Designing a small helical binder for DSBA oxidoreductase

How does a binder made of helices take hold of a surface made largely of loops? This site on DSBA oxidoreductase mixes nonpolar side chains with hydroxyls, histidines and exposed backbone. A partner has to cover the greasy parts while compensating any polar group that it cuts off from water.

The target sequence is: MSGDPTRSDVSQLVVPVTEDDHRQGPDDAAVTLVEYGDYQCSHCGQASPLIKDVQEQFGDDLRFVFRNFPLTSIHKYAQHAAEAAEAAGAQGEEEFWSMHDLLYENQDALDDESLITYAEQLGLDPERFRSDFASHAFEDRIHEQFVGGARSGVNGTPTFYINGERYDGSWSPSPLSTAIQRVLSSSR

The starting binder, a miniprotein of 87 residues, is: MSPEELKREEEKIYKEILPEVLKVIKRLIALDITEAEARRKFIEEAGKIFAKAMKKNEKKKIPEANYQRIDVKAHLLFDALWEKYKN

Co-folded model of the target and the binder:
């Protein structure tokens, strides 16, 4: 096995980031961090606050993008949780991120009744939320994100891409921050 | 468990579920429902078949990362089977 820490079997992100993605930070940031995540995945829940620390550290140099990758065969509620986040997002980008955070903060309560309760807590339009949620309005979007992630080499969650290159290190702040800084320095 | 043993266990799981998954497709395309409804029900039912097979194998102590990879591959297989046999 090669001992070169920069050598990698990294897959390239095959689905480019667009205006349709859920994004935080400037669209023209020098570094884009993409996460493929599952709301029922405990590692994704653990990573969420650490990613916020990284976002604070890099400020306007970093754009963060979240994409759905529900592992539905092993996570009973992951699909519906993703649908709830997208239904919230249909009412506003701020609403998406509020639901996103609430889902990771409450990973032991992701059944449909709980998801509806979170929508109410966030003050979403309840008729619109229930209609979008019950009709599976965002099922195809979530599926496209799943397939695109799998084609990009996602084989578990969370999986991160830094400027399109899969990041295989620890998502804890120091190793991830070092990887982002290296890419940021190289972009000049 | 060795990497070779893990790969063989993964392949056994896929072979075990394939006949049942194909039967689900055949049943659903015969129903008087939309293709979108049939596909949704297929993904749900195929997932339950797979989850049962995974639970049957839990005593083998397959690592969590391997279960995630198995799930990803199974989901891709279900999409491919649906596209091949939906008509």
């Amino acid at each position: 096995m090669s001992g070169d820490p920069t050598r990698s079997d990294v897959s390239q992100l095959v689905v480019p980031v667009t205006e349709d993605d859920h994004r935080q930070g400037p669209d023209d940031a020098a570094v884009t961090l993409v996460e493929y995540g599952d709301y029922q995945c405990s590692h994704c829940g653990q990573a969420s606050p650490l990613i916020k620390d990284v976002q604070e550290q890099f400020g306007d140099d970093l754009r963060f993008v979240f994409r759905n990758f529900p592992l539905t065969s092993i996570h009973k509620y992951a699909q519906h949780a993703a649908e709830a986040a997208e239904a919230a997002g249909a009412q506003g980008e701020e609403e998406f991120w509020s639901m996103h955070d609430l889902l990771y903060e409450n990973q032991d309560a992701l059944d449909d009744e709980s998801l509806i309760t979170y929508a109410e807590q966030l003050g979403l339009d309840p008729e619109r939320f229930r209609s979008d949620f019950a009709s599976h309005a965002f099922e195809d979007r979530i599926h496209e994100q799943f397939v695109g992630g799998a084609r990009s080499g996602v084989n578990g969650t969370p999986t991160f891409y830094i400027n399109g290159e899969r990041y295989d290190g620890s998502w804890s702040p120091s190793p991830l921050s070092t990887a982002i800084q290296r890419v940021l320095s190289s972009s000049r | 468990m060795s990497p070779e043993e893990l790969k063989r266990e993964e392949e056994k799981i896929y072979k075990e579920i394939l006949p049942e998954v194909l039967k689900v497709i055949k049943r659903l395309i015969a129903l008087d429902i939309t293709e979108a409804e049939a596909r949704r029900k297929f993904i749900e039912e195929a997932g339950k078949i797979f989850a049962k097979a995974m639970k049957k194998n839990e005593k083998k102590k397959i690592p969590e990362a391997n279960y995630q990879r198995i799930d990803v591959k199974a989901h891709l297989l279900f999409d491919a089977l649906w596209e091949k046999y939906k008509n």

All structures here are computed, and every change in binding is a prediction rather than a measurement. Each variant is built on the best design so far, the incumbent, and compared with it.

1. What happens when R39F+V72L puts an aromatic ring in the binder's second helix and a longer nonpolar side chain in its third? The starting design has no reliable placement on the target, so neither Arg39 nor Val72 has known partners. Predicted affinity is lower, and the starting design remains the incumbent. The variant has no reliable placement either, leaving no contacts to explain the loss or assign it to one replacement.

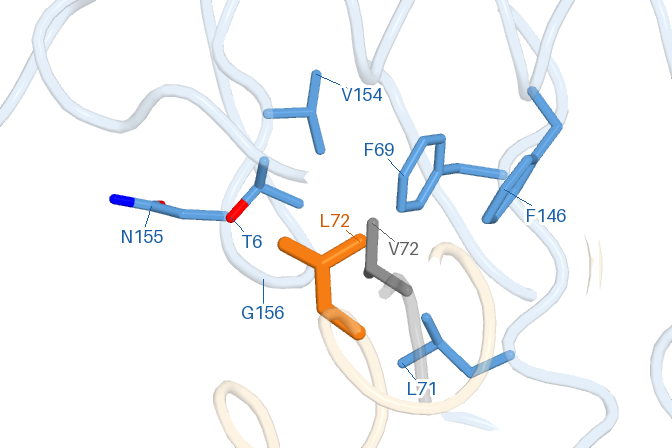
The binder's V72L replacement is shown near target residues including Phe69, Phe146 and Asn155, with the old side chain gray, the new one orange and the target's residues blue. Only one of the repeated predictions is pictured each time, with dashes for its possible hydrogen bonds; only those that persist from model to model count as bonds in the text.

2. How does A51G+Q68L fare, removing a methyl group from the second helix and an amide from the third? Again, the old residues have no dependable contacts. The modelled interaction gets weaker, and the pair is dropped. The binding position stays uncertain. Glycine may loosen the helix and leucine gives up side-chain hydrogen bonding, but these possibilities cannot be separated.

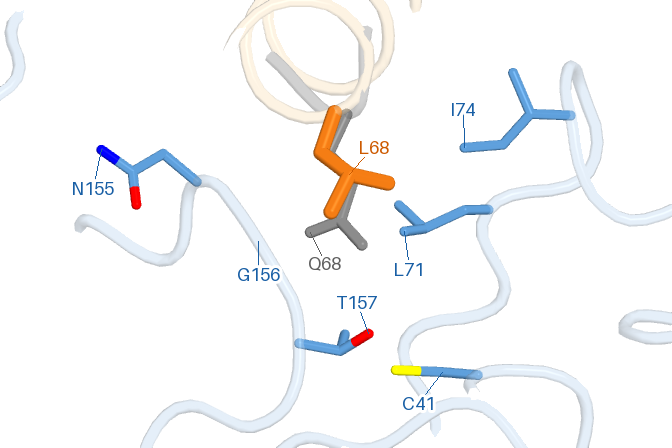
The binder's Q68L replacement is shown with target residues including Leu71, Ile74, Gly156 and Thr157.

3. What follows from exchanging two isoleucines, in the second and third helices, through I43Q+I70L? Neither has an identifiable partner on the target. The modelled interface improves, and this variant becomes the incumbent. The binder now adopts a credible pose, yet neither Gln43 nor Leu70 consistently touches the target. Both residues suit a helix better than beta-branched isoleucine does, so the benefit may come through the binder's own structure, though neither can be credited alone.

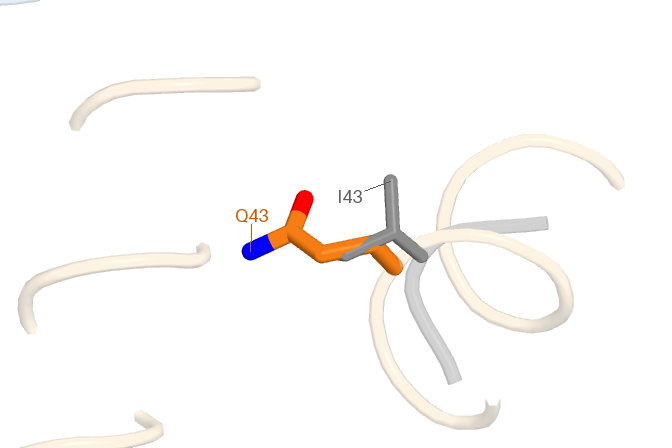
The binder's I43Q replacement is shown, with no target residue near enough to draw.

4. Does P3A, at the start of the first helix, make a difference? The binder's Pro3 has no lasting contact with the target. Predicted affinity is essentially unchanged, so proline stays. Ala3 is also out of contact. Elsewhere, binder Asp71 gains a hydrogen bond to target Ser73 and binder Leu76 loses touch with target Thr6, shifts that this remote replacement does not readily explain.

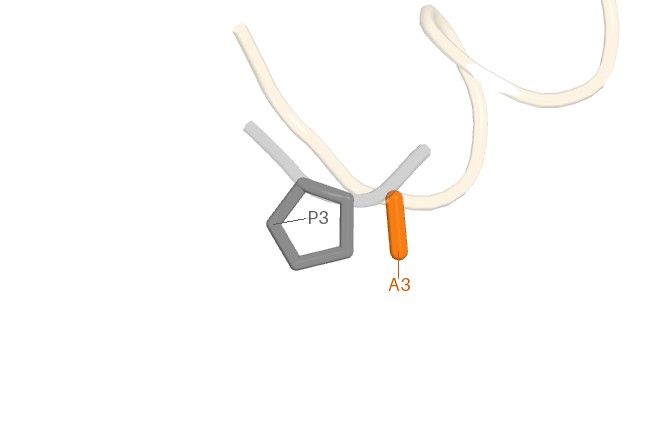
The binder's P3A replacement is shown, with no target residue within drawing distance.

5. What does L76V do to the third helix, where the binder's Leu76 rests against the target's Pro5, Thr6 and Ala150? It is predicted to diminish binding and is set aside. The variant no longer has a trustworthy pose. Valine's shorter reach and its branching next to the backbone may unsettle this incumbent, although that does not establish a general need for leucine here.

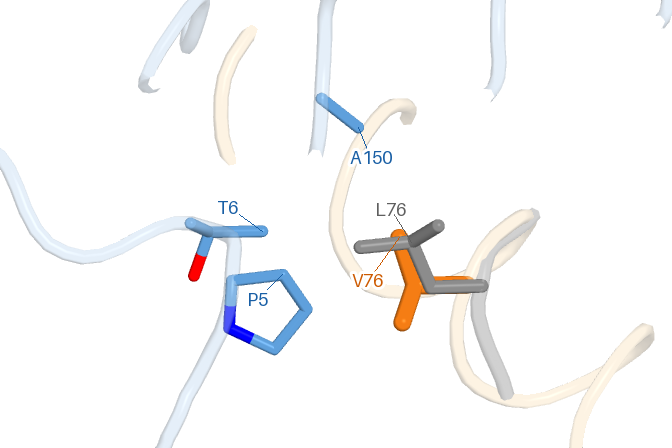
The binder's L76V replacement is shown beside target Pro5, Thr6 and Ala150.

6. How does the second helix respond to the larger ring of F50W? The binder's Phe50 lies against the target's Ser73. The modelled interface deteriorates, and phenylalanine is retained. With Trp50 the binder cannot be placed with confidence. Perhaps the indole is too bulky for the space between the binder's helices and the target loop.

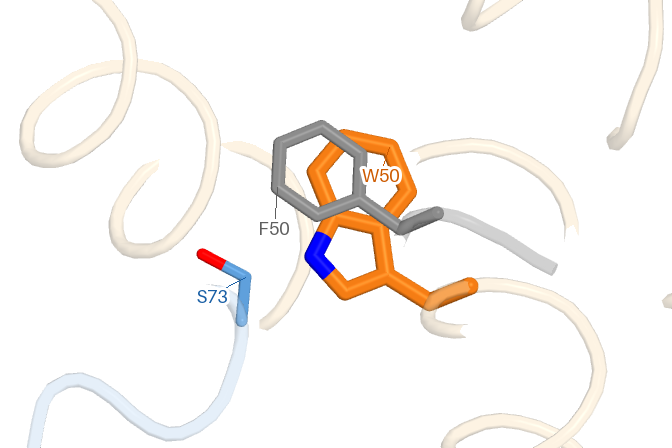
The binder's F50W replacement is shown next to target Ser73.

7. What is one methylene group worth in Q68N? In the third helix, the binder's Gln68 sits against target Leu71 and Gly156 and hydrogen-bonds to the backbone of target Thr157. Predicted affinity falls, and the incumbent stands. The pose again becomes uncertain. Asparagine keeps the amide but probably cannot deliver it to the same place. The earlier loss with leucine is compatible with a need for both reach and polarity, although that variant carried a second replacement.

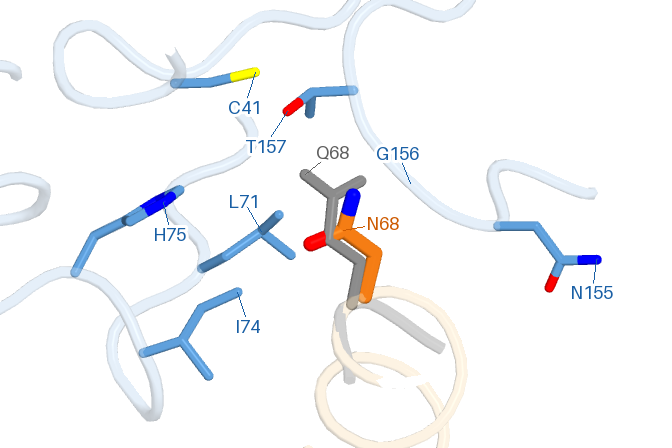
The binder's Q68N replacement is shown among target residues including Leu71, Gly156 and Thr157.

8. What comes of placing a proline early in the third helix with E64P? The binder's Glu64 only grazes the target's Ile74 and His75. The modelled interaction is about as strong as before, and the replacement is not kept. Pro64 makes no persistent contact, while binder Arg39 comes to lie against target His143. There was probably little to lose, and proline is often tolerated in a helix's first turn.

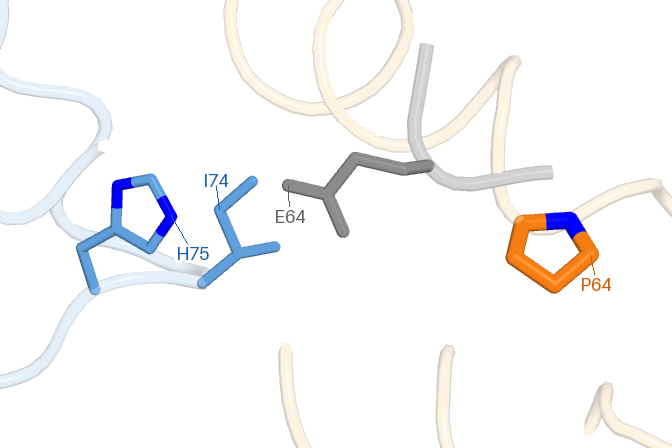
The binder's E64P replacement is shown near target Ile74 and His75.

9. How does an amide compare with an imidazole in H75Q? The binder's His75, in the third helix, hydrogen-bonds to target Thr72 and leans on target Phe146. The modelled interaction gets much stronger, making this the new incumbent. Gln75 preserves both contacts, fits against Thr72 as well, and adds a hydrogen bond to the backbone of target Pro70. Its flexible side chain probably lets the amide satisfy loop groups that the rigid ring could not reach together.

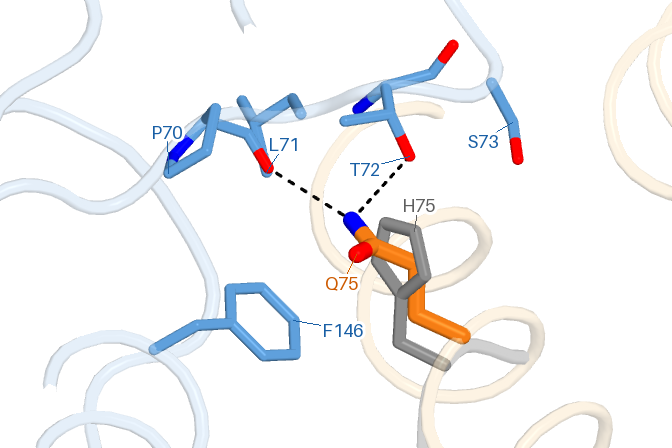
The binder's H75Q replacement is shown with target Pro70, Leu71, Thr72, Ser73 and Phe146.

10. What does a larger aromatic ring do in Y67W, where Tyr67 of the binder's third helix meets the target's Ile74? It is predicted to boost binding greatly and is carried forward. Trp67 has the same partner, but its broader face may cover that nonpolar side chain more fully. Elsewhere, binder Arg39 settles against target His143, binder Gln43 meets target Thr72, and binder Glu64 hydrogen-bonds to target His75. A backbone hydrogen bond between binder Arg69 and target Asn155 is lost. Some of the gain may therefore come from a small reseating of the binder.

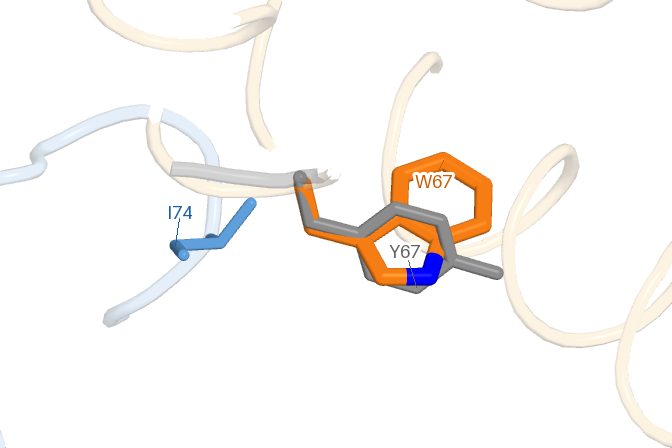
The binder's Y67W replacement is shown beside target Ile74.

11. Does the form of a positive charge matter in K73R? The binder's Lys73 extends from the third helix to touch target Thr6. Predicted affinity holds about level, so lysine remains. Arg73 has no regular partner on the target, which suggests that the contact with Thr6 contributes little.

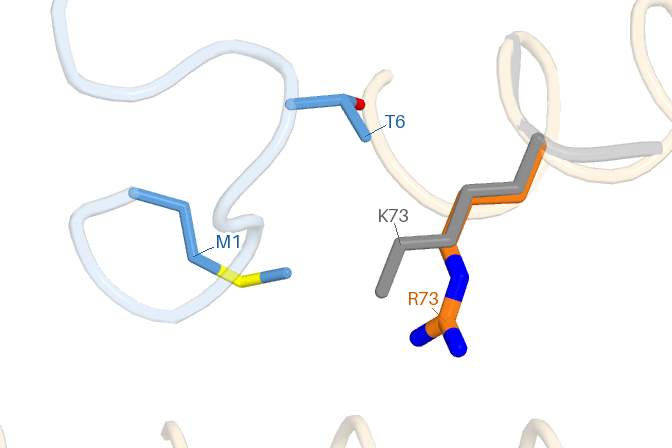
The binder's K73R replacement is shown near target Met1 and Thr6.

12. What happens when R39G removes a whole side chain from the second helix? The binder's Arg39 both lies against and hydrogen-bonds to target His143. The modelled interface neither improves nor deteriorates appreciably, and the incumbent is kept. Gly39 makes no sustained contact, and binder Asp79 also stops resting against His143. These interactions may be exposed enough that water replaces them at little cost.

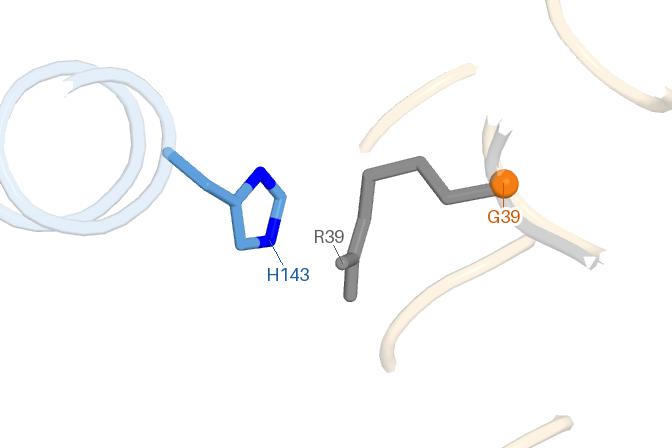
The binder's R39G replacement is shown with target His143.

13. How does the third helix respond when R69D+K73N reverses one positive charge and removes another? Binder Arg69 touches target Asn155, and binder Lys73 touches target Thr6. The pair is predicted to leave binding much the same and is not adopted. Asp69 only brushes Asn155, while Asn73 has no consistent contact. Neither charge seems essential, although opposing effects could be hidden within the pair.

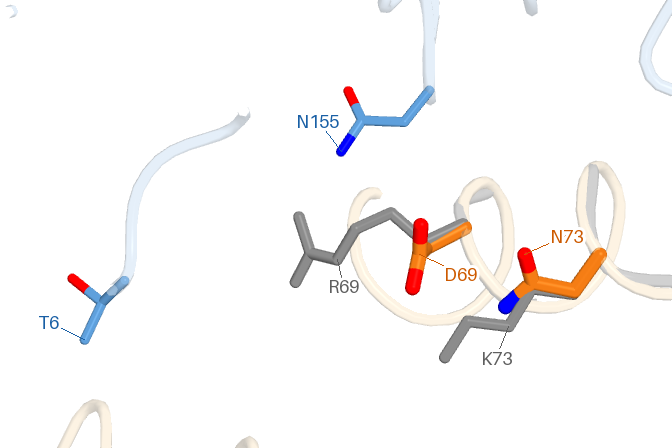
The binder's R69D+K73N replacements are shown near target Thr6 and Asn155.

14. What does added nonpolar bulk do in A74L? The binder's Ala74, also in the third helix, just skims target Ser73. Predicted affinity hardly moves, and alanine stays. Leu74 makes the same faint contact, so its extra carbons apparently find little target surface to cover. Binder Asp71 loses its hydrogen bond to target Ser73, and binder Leu76 loses contact with target Phe146, without evident net cost.

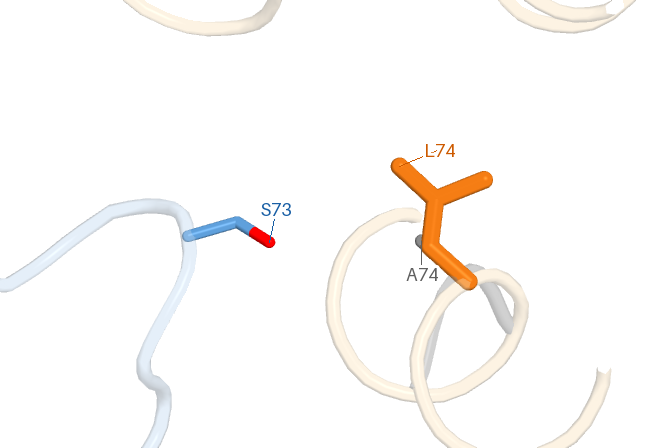
The binder's A74L replacement is shown next to target Ser73.

15. What results when K73R+L76N makes a nonpolar position in the third helix polar? Binder Lys73 touches target Thr6, while binder Leu76 now lies against target Pro5, Thr6, Phe146 and Ala150. The modelled interaction keeps roughly its strength, and the incumbent stays. Arg73 has no stable contact, and Asn76 only brushes Phe146 and Ala150. Binder Arg69 picks up target Thr6, while binder Asp71 loses its hydrogen bond to target Ser73 and binder Asp79 no longer rests against target His143. The contacts do not explain why asparagine is tolerated when valine was not. Possibly Gln75 and Trp67, absent then, make the binder less dependent on this position.

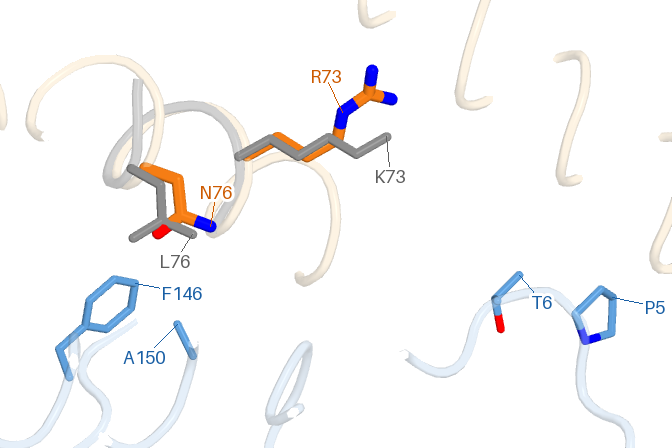
The binder's K73R+L76N replacements are shown with target Pro5, Thr6, Phe146 and Ala150.

The best design overall is the incumbent carrying I43Q+Y67W+I70L+H75Q. It has a confidently modelled interface and far higher predicted affinity than the starting binder.

Its sequence is: MSPEELKREEEKIYKEILPEVLKVIKRLIALDITEAEARRKFQEEAGKIFAKAMKKNEKKKIPEANWQRLDVKAQLLFDALWEKYKN

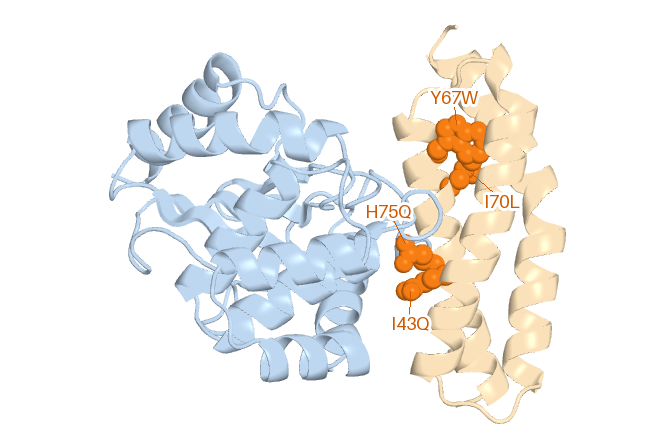
The whole final complex is shown with the target pale blue, the binder pale orange and the side chains that differ from the start as orange spheres.

What, then, does this target want? The predictions favor a helix that meets the target's loop from Pro70 to Ile74 with well-placed polar groups and a broad aromatic face. The strongest evidence supports binder Gln75, whose amide reaches target Thr72 and the Pro70 backbone, and binder Trp67, against target Ile74. Binder position 68 appears to need glutamine's length to reach the backbone of target Thr157, and position 50 prefers phenylalanine to tryptophan. Gln43 and Leu70 are favored as a pair.

The model also has binder Asp71 hydrogen-bonding to the target backbone from Thr72 to Ile74, binder Val72 against target Phe69, Phe146 and Asn155, and binder Arg40 in a salt bridge with target Glu139. None of these was tested alone.

Binder positions 3, 39, 64, 69, 73 and 74 look permissive, even where they touch the target. Leucine is a reasonable choice at binder position 76, though it appears dispensable in the later design. The predictions argue against shortening Gln68, enlarging Phe50 or, at least in the earlier design, putting valine at position 76.